Reshaping a nanobody against BolA-like protein 3

The starting design is a nanobody that lies against a helix and a neighbouring strand of its target, BolA-like protein 3 from Neoptera.

Target: MSFRKIQQFLSKLNKIEIIPRLYSATTEFTTIPAEVKMQSILKQKFPLAHSIQVVDVSGGCGAMYEISVTAPEFKGLSIVKQHMLINEVLKQEIKEMHGLRIHTEIPK

Starting nanobody: QVQLQESGGGLVQAGGSLRLSCAASGSTGPPELMGWYRQAPGKQREFVAISEGGKEDYAGSVKGRFTISRDNAKNTVYLQMNSLEPEDTAVYYCQVLYRSVFYWGQGTQVTVSA

Backbone model:
């Protein structure tokens, strides 16, 4: 799957304008934990997900996160493509991270 | 863990060329994916180029002008940027995927003057 097709696939999963509405609130969003914010974004893009977990594994520094997503939207995608979907969904949130560990599964 | 070091950024006139490098240390084999993103002032971070499984893909705005390549022996990815335009001015970030973990570099500034 080419990168352009990844972008097209993501746009079909959810409307992009919903995400900007979640982040258009004033300074109160600066107090929301990053894990909760990322989990909300992932749930909007993968509405059929069976589970979504986001954990700061850097001791609260925000440098490294571990993300696990079990979702039927991954069907037919290689592991690398599944991981690229998560990366693209969160590309604005990850710009301050040092790394991101990703686990993806297709539900039975 | 994997550490990334970008280099090769700088100031160049429009029409010129630059070659960016990103070395990945701390891996024992080639990463599954290596690539480049960029972020211009006031804009969102955007995809530039990716190399995965011997295949290359580019953003439409750079296709034909930029070439991604890899040296797996050195775990290094390159971005050859030709025919540079002022719109290419941005911080360029290296990215790799290694054993289910994405890593990013700190970025290197590229400035293209008219």
């Amino acid at each position: 799957m080419s990168f352009r097709k990844i972008q097209q696939f993501l746009s079909k999963l959810n409307k992009i304008e919903i995400i900007p509405r979640l982040y258009s609130a004033t300074t109160e969003f600066t107090t929301i934990p990053a894990e909760v914010k990322m989990q909300s974004i992932l749930k909007q893009k993968f509405p059929l997900a069976h589970s979504i977990q986001v954990v700061d594994v850097s001791g609260g520094c925000g440098a490294m996160y571990e993300i696990s997503v079990t979702a039927p939207e991954f069907k037919g995608l290689s592991i690398v493509k599944q991981h690229m979907l998560i990366n693209e969904v969160l590309k604005q949130e990850i710009k301050e991270m040092h790394g991101l560990r990703i686990h993806t599964e297709i539900p039975k | 863990q994997v550490q990334l070091q970008e280099s090769g950024g700088g100031l160049v006139q429009a029409g010129g060329s630059l070659r960016l490098s990103c070395a990945a240390s701390g891996s024992t084999g080639p990463p599954e994916l290596m690539g480049w993103y960029r972020q211009a002032p006031g804009k969102q971070r955007e995809f530039v180029a990716i190399s995965e499984g011997g295949k290359e893909d580019y953003a439409g705005s750079v296709k034909g002008r930029f070439t991604i390549s890899r040296d797996n022996a050195k775990n290094t990815v390159y971005l050859q940027m030709n025919s540079l335009e002022p719109e290419d001015t941005a911080v360029y970030y290296c990215q790799v995927l290694y054993r289910s973990v994405f890593y990013w570099g700190q970025g290197t500034q590229v400035t293209v003057s008219a």

Residues are numbered sequentially along each chain, without an antibody numbering scheme. The nanobody's CDR3 runs beside target residues H98 to I102, forming backbone hydrogen bonds, while its F102 rests on the target's helix. Framework Y37 and CDR3 Q95 both hydrogen-bond to that helix at N87, and CDR2 reaches the target's N-terminus. Every structure and effect here is computed, and none rests on a binding measurement. Each step makes swaps in the nanobody and is judged against the template, the best design so far.

What happens with L97F, where the CDR3 leucine packs against target V80? The swap is predicted to be very harmful. No reliable binding pose emerges, so there are no new contacts to inspect. Being hydrophobic is evidently not enough to stand in for this leucine.

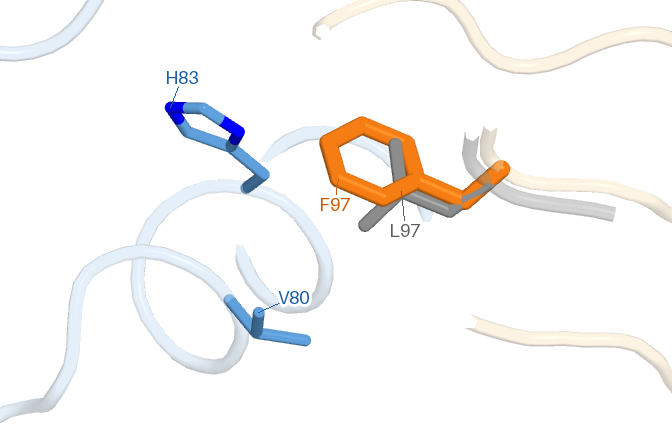
L97F beside target V80 and H83, with the old side chain gray, the new one orange and target residues blue. Dashes in these pictures mark polar contacts in a single prediction; the text follows the consensus of the predictions, so the two can differ.

How about L33G, which removes a CDR1 side chain resting on target M84? This is predicted to be strongly harmful, and the nanobody has no clear placement. Glycine probably leaves the methionine less covered and may also loosen the loop.

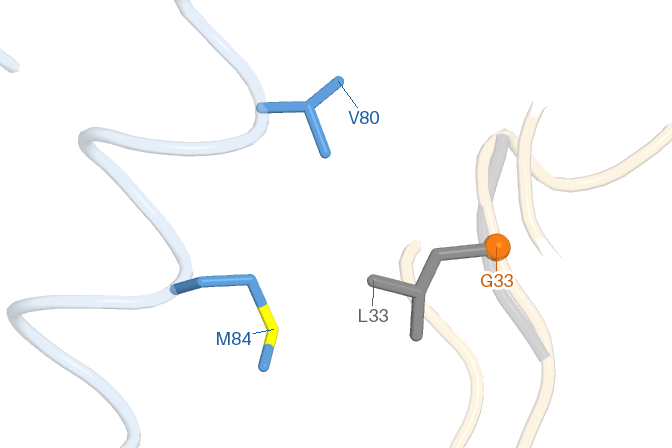
L33G, overlaid on the template's pose, near target V80 and M84.

Can L97R put arginine where leucine meets target V80? The prediction is that it is very harmful, with no dependable complex. A charged group is plausibly a poor neighbour for valine, especially with the target's positive K81 next along the helix.

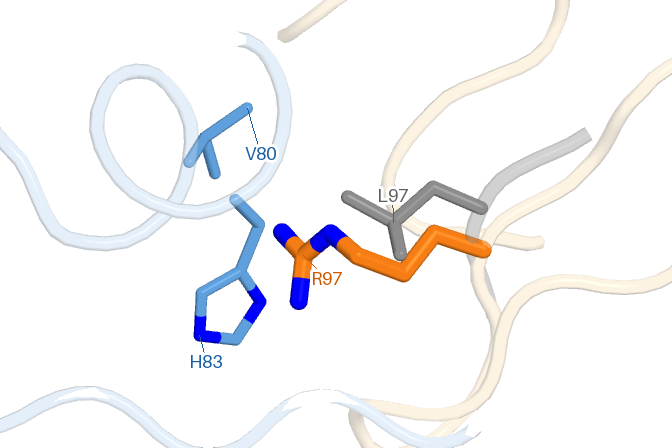
L97R with target V80 and H83.

What does S100N/F102M do to CDR3? The serine's backbone bonds to target I102. The phenylalanine packs against target H83, M84, N87 and I102, and its backbone bonds to L100. The pair is predicted to be severely harmful, leaving the pose uncertain. Flexible methionine may fill the ring's space poorly, though the two swaps cannot be separated.

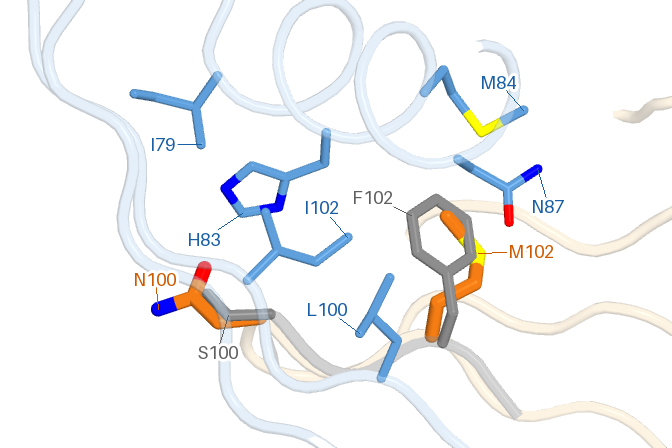
S100N/F102M among target H83, M84, N87, L100 and I102.

Suppose L33Y/D57Y replaces both the leucine on target M84 and the CDR2 aspartate that hydrogen-bonds to the backbone of target F3? This is predicted to be highly harmful, and no convincing arrangement appears. Either large ring could crowd its surroundings.

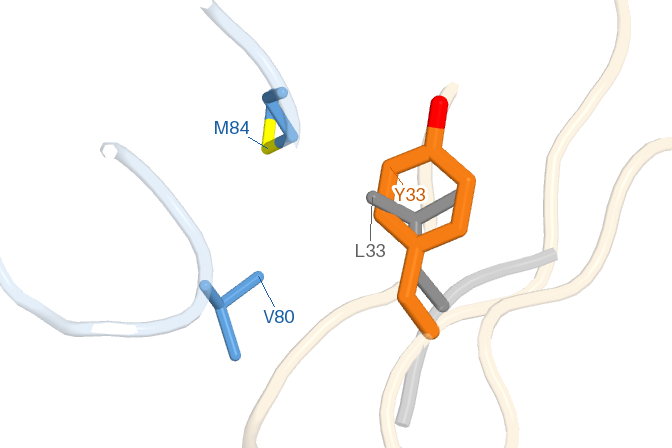
L33Y near target V80 and M84.

Where does V101P/Y103A lead? The valine lies against target M64 and R101, while the tyrosine only grazes target M64, H98 and G99. Together the swaps are predicted to be very harmful, with no trustworthy pose. Proline might distort the backbone that pairs with the target's strand, but losing the tyrosine could also matter.

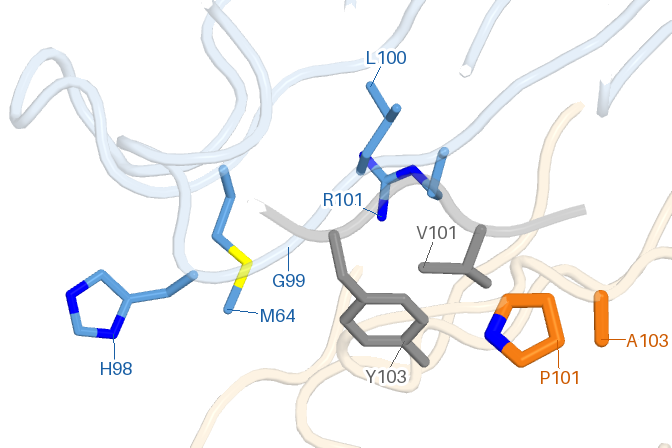
V101P/Y103A alongside target M64 and H98 to R101.

Does E32I/L97F change things around target V80, which the CDR1 glutamate brushes and the leucine packs against? The combination is predicted to be strongly harmful, and the pose is again unresolved. L97F already does this alone, so we learn only that E32I does not rescue it.

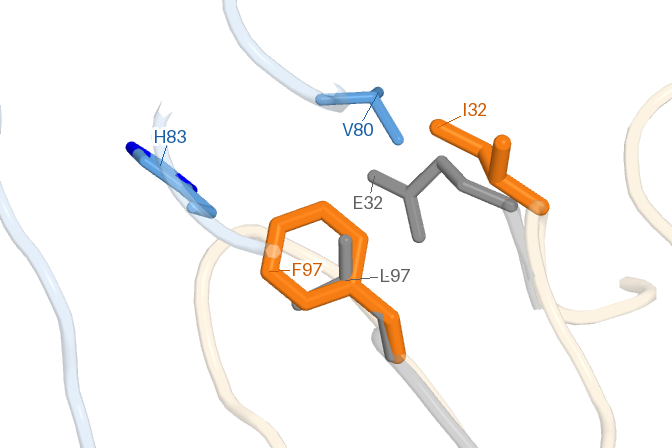
E32I/L97F beside target V80 and H83.

What if E52Q/D57N turns two CDR2 acids into amides? The glutamate lies on target V80, and the aspartate bonds to the backbone of target F3. The step is predicted to be very harmful, yielding no credible complex. Since the shapes hardly change, lost negative charge near the target's R4 and K81 is a possible cause.

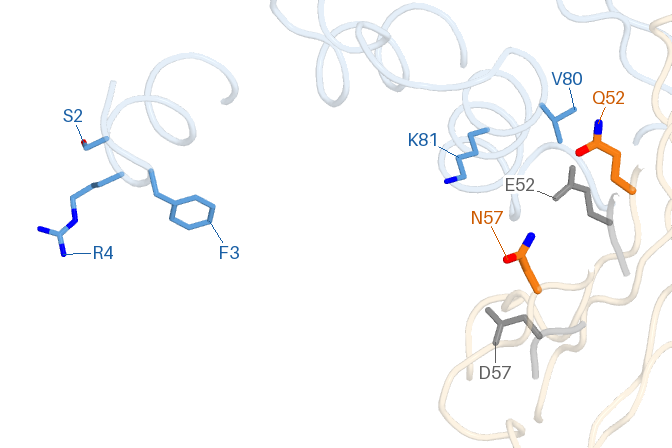
E52Q/D57N with target F3, R4, V80 and K81.

And D57Q/F102H, which alters both the aspartate bonded to target F3 and the ring lodged between the target's helix and strand? It is predicted to be severely harmful, with no well-defined placement. Histidine is smaller and more polar than phenylalanine and may suit target M84 and I102 less well, though the glutamine could share the blame.

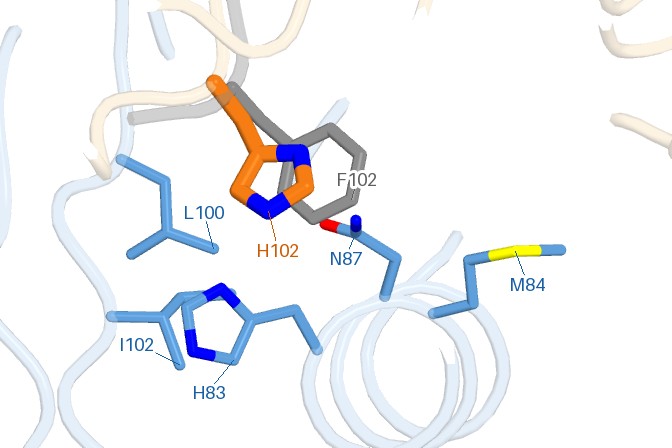
F102H among target H83, M84, N87, L100 and I102.

How does E52W fare, putting tryptophan where glutamate touches target V80? It is predicted to be harmful, plainly so but less than the earlier swaps. The pose is unreliable here too. Like E52Q, it removes a negative charge near target K81, which may matter more than any added hydrophobic surface.

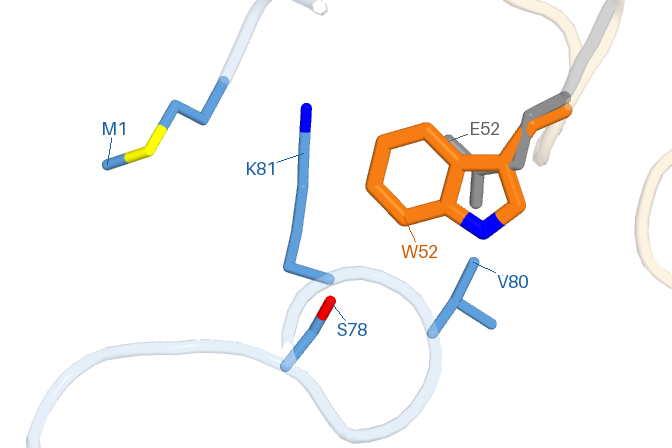
E52W near target S78, V80 and K81.

What comes of S100L/V101E, replacing the serine whose backbone bonds to target I102 and the valine on target M64 and R101? The pair is predicted to be very harmful, and the complex cannot be placed with confidence. Glutamate might seem a natural partner for arginine, but the valine's compact, strand-favoring shape may be worth more. The leucine's share is unknown.

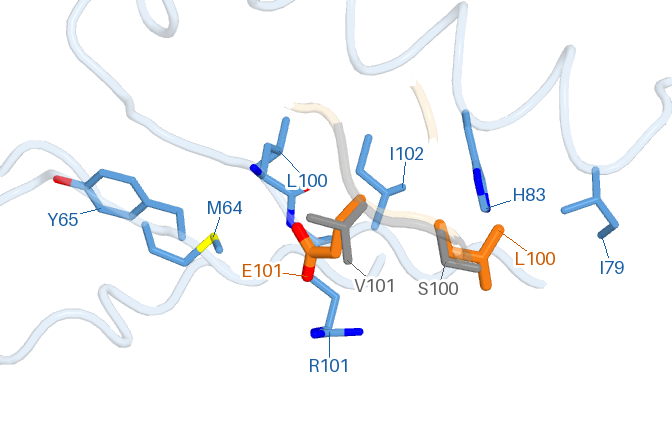
S100L/V101E, overlaid on the template's pose, with target M64, H83, R101 and I102.

What about L97Y, at the leucine that packs against target V80? This swap is predicted to be very helpful, and it becomes the template. The tyrosine keeps V80, adds packing on target H83 and hydrogen-bonds to that histidine. Elsewhere, nanobody L33 gains contact with V80 as nanobody E52 loses it. Phenylalanine differs only in lacking the hydroxyl, so that group is the likely key: it gives the ring a polar anchor. Arginine can donate hydrogen bonds too, but brings a charge and a different shape.

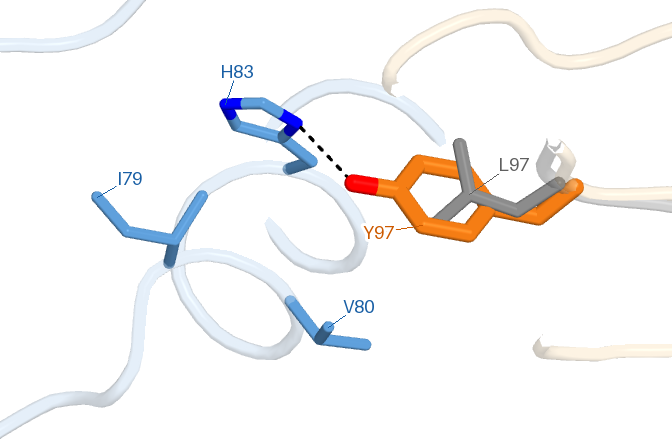
L97Y with target I79, V80 and H83.

With Y97 in place, what does D57I/F102Y do? The aspartate bonds to target F3, and the phenylalanine still sits on target H83, M84, N87 and I102. The step is predicted to be strongly harmful, with no secure pose. This enclosed site may have no room or partner for a hydroxyl, although the isoleucine is also a suspect.

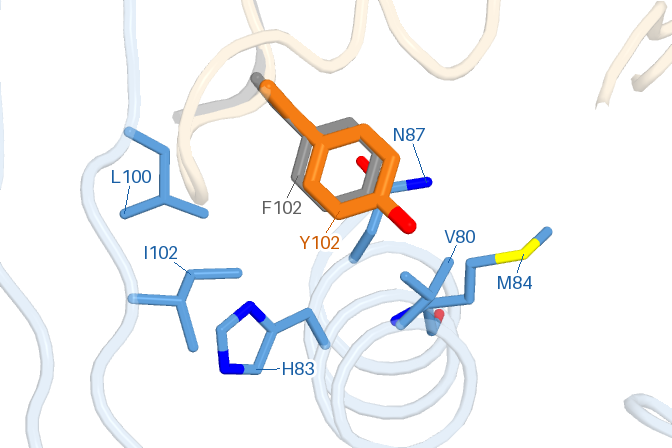
F102Y, overlaid on the template's pose, among target H83, M84, N87 and I102.

How does S100D affect the position whose backbone bonds to target I102? It is predicted to be harmless, scarcely differing from the template, which stays as it is. The aspartate preserves the bond and adds packing on target H83. A backbone bond can survive a change of side chain, and the extra contact apparently adds little.

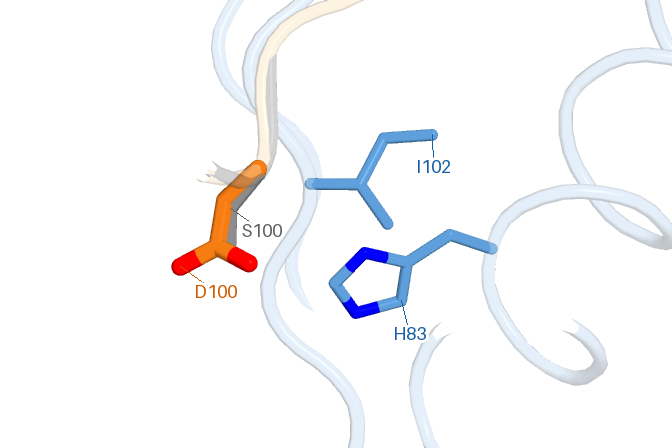
S100D beside target H83 and I102.

What follows from I50M/D57E, where the CDR2 isoleucine packs on target M84 and the aspartate bonds to target F3? The pair is predicted to be harmless, without any gain, and is not carried forward. The methionine only skims M84, the glutamate finds no lasting contact, and nanobody L33 loses V80. These contacts therefore look dispensable. Glutamate keeps the negative charge that every other swap at 57 removes, which hints at a role for charge, though each of those came with another swap.

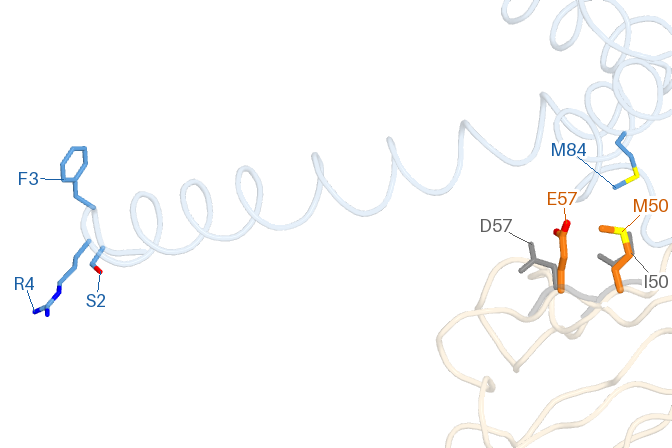
I50M/D57E with target F3, R4 and M84.

Consider F102T/Y103T: what happens when threonines replace the ring on target H83, M84, N87 and I102 and the tyrosine now packed on target H98? The change is predicted to be very harmful, and no clear complex forms in the model. Threonine suits a strand but probably cannot cover the surface these rings do.

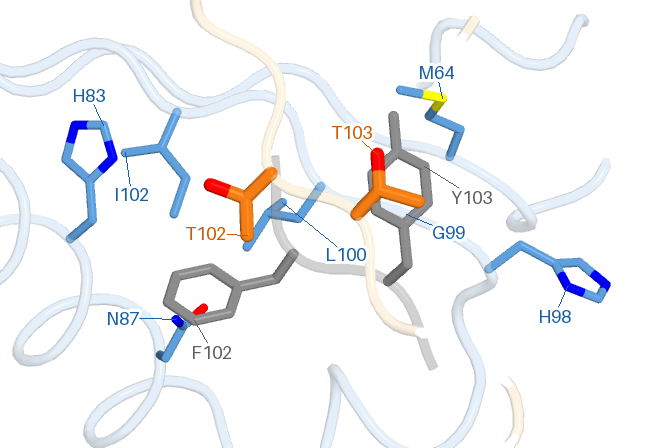
F102T/Y103T with target H83, N87, H98, L100 and I102.

What of I50P/F102S, which changes the isoleucine on target M84 and the phenylalanine between the target's helix and strand? This is predicted to be severely harmful, with the placement left in doubt. Serine would leave most of the ring's space empty, and proline could disturb the nanobody's own strand. Either might be enough.

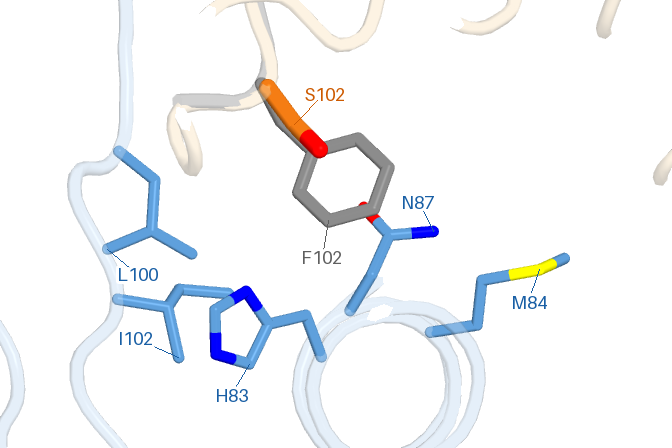
F102S, overlaid on the template's pose, among target H83, M84, N87 and I102.

How does I50L/S100P turn out, given that the isoleucine packs on target M84 and the serine's backbone bonds to target I102? The pair is predicted to be clearly helpful and becomes the template. The leucine makes only faint contact with M84, the proline keeps the backbone bond, and nanobody R99 now packs on target I79. Proline has no backbone NH, so the bond presumably uses its carbonyl, while its ring may hold CDR3 in a favorable shape. Neither swap is tested alone, so the credit stays shared.

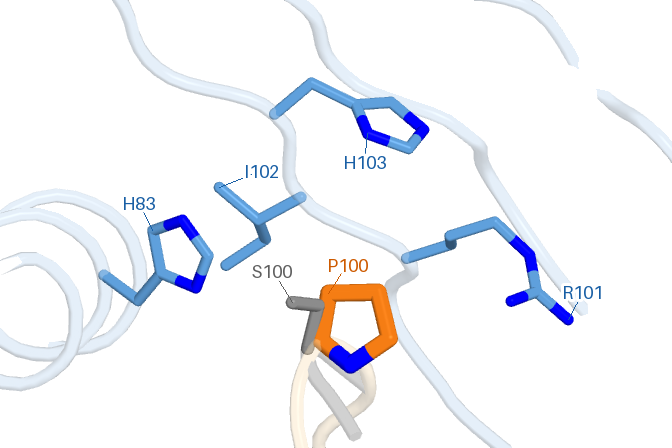
S100P beside target H83, R101, I102 and H103.

The best design overall carries I50L/L97Y/S100P. It is predicted to be far better than the start, with a confidently modelled interface.

Final nanobody: QVQLQESGGGLVQAGGSLRLSCAASGSTGPPELMGWYRQAPGKQREFVALSEGGKEDYAGSVKGRFTISRDNAKNTVYLQMNSLEPEDTAVYYCQVYYRPVFYWGQGTQVTVSA

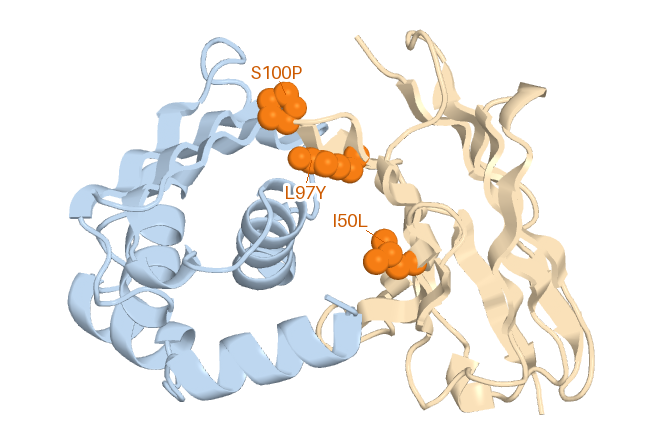
The final complex, with the target pale blue, the nanobody pale orange and side chains that differ from the start as orange spheres.

So what does this target want? The predictions favor a CDR3 that pairs with its strand and covers the adjacent helix. Nanobody positions 100, 102 and 104 supply backbone bonds to target I102, L100 and H98. The clearest side-chain preference is tyrosine at 97, packing on target V80 and H83 and hydrogen-bonding to the histidine. Phenylalanine is favored at 102, against target H83, M84, N87 and I102, since every design replacing it fares badly, though always with a second swap. Position 100 accepts serine, aspartate or proline, and the best design has proline there with leucine at 50.

Around this core, the predictions favor keeping the nanobody's L33 over target V80 and M84, its V101 and Y103 along the strand, and acidic residues at 52 and 57. Its Y37 and Q95 hydrogen-bond to target N87, and its F47 and W104 pack on target F3 and I94 respectively, though no swap tests these. The predictions argue against phenylalanine or arginine at 97, glycine at 33 and tryptophan at 52, and more tentatively against proline or glutamate at 101 and smaller or more polar residues at 102.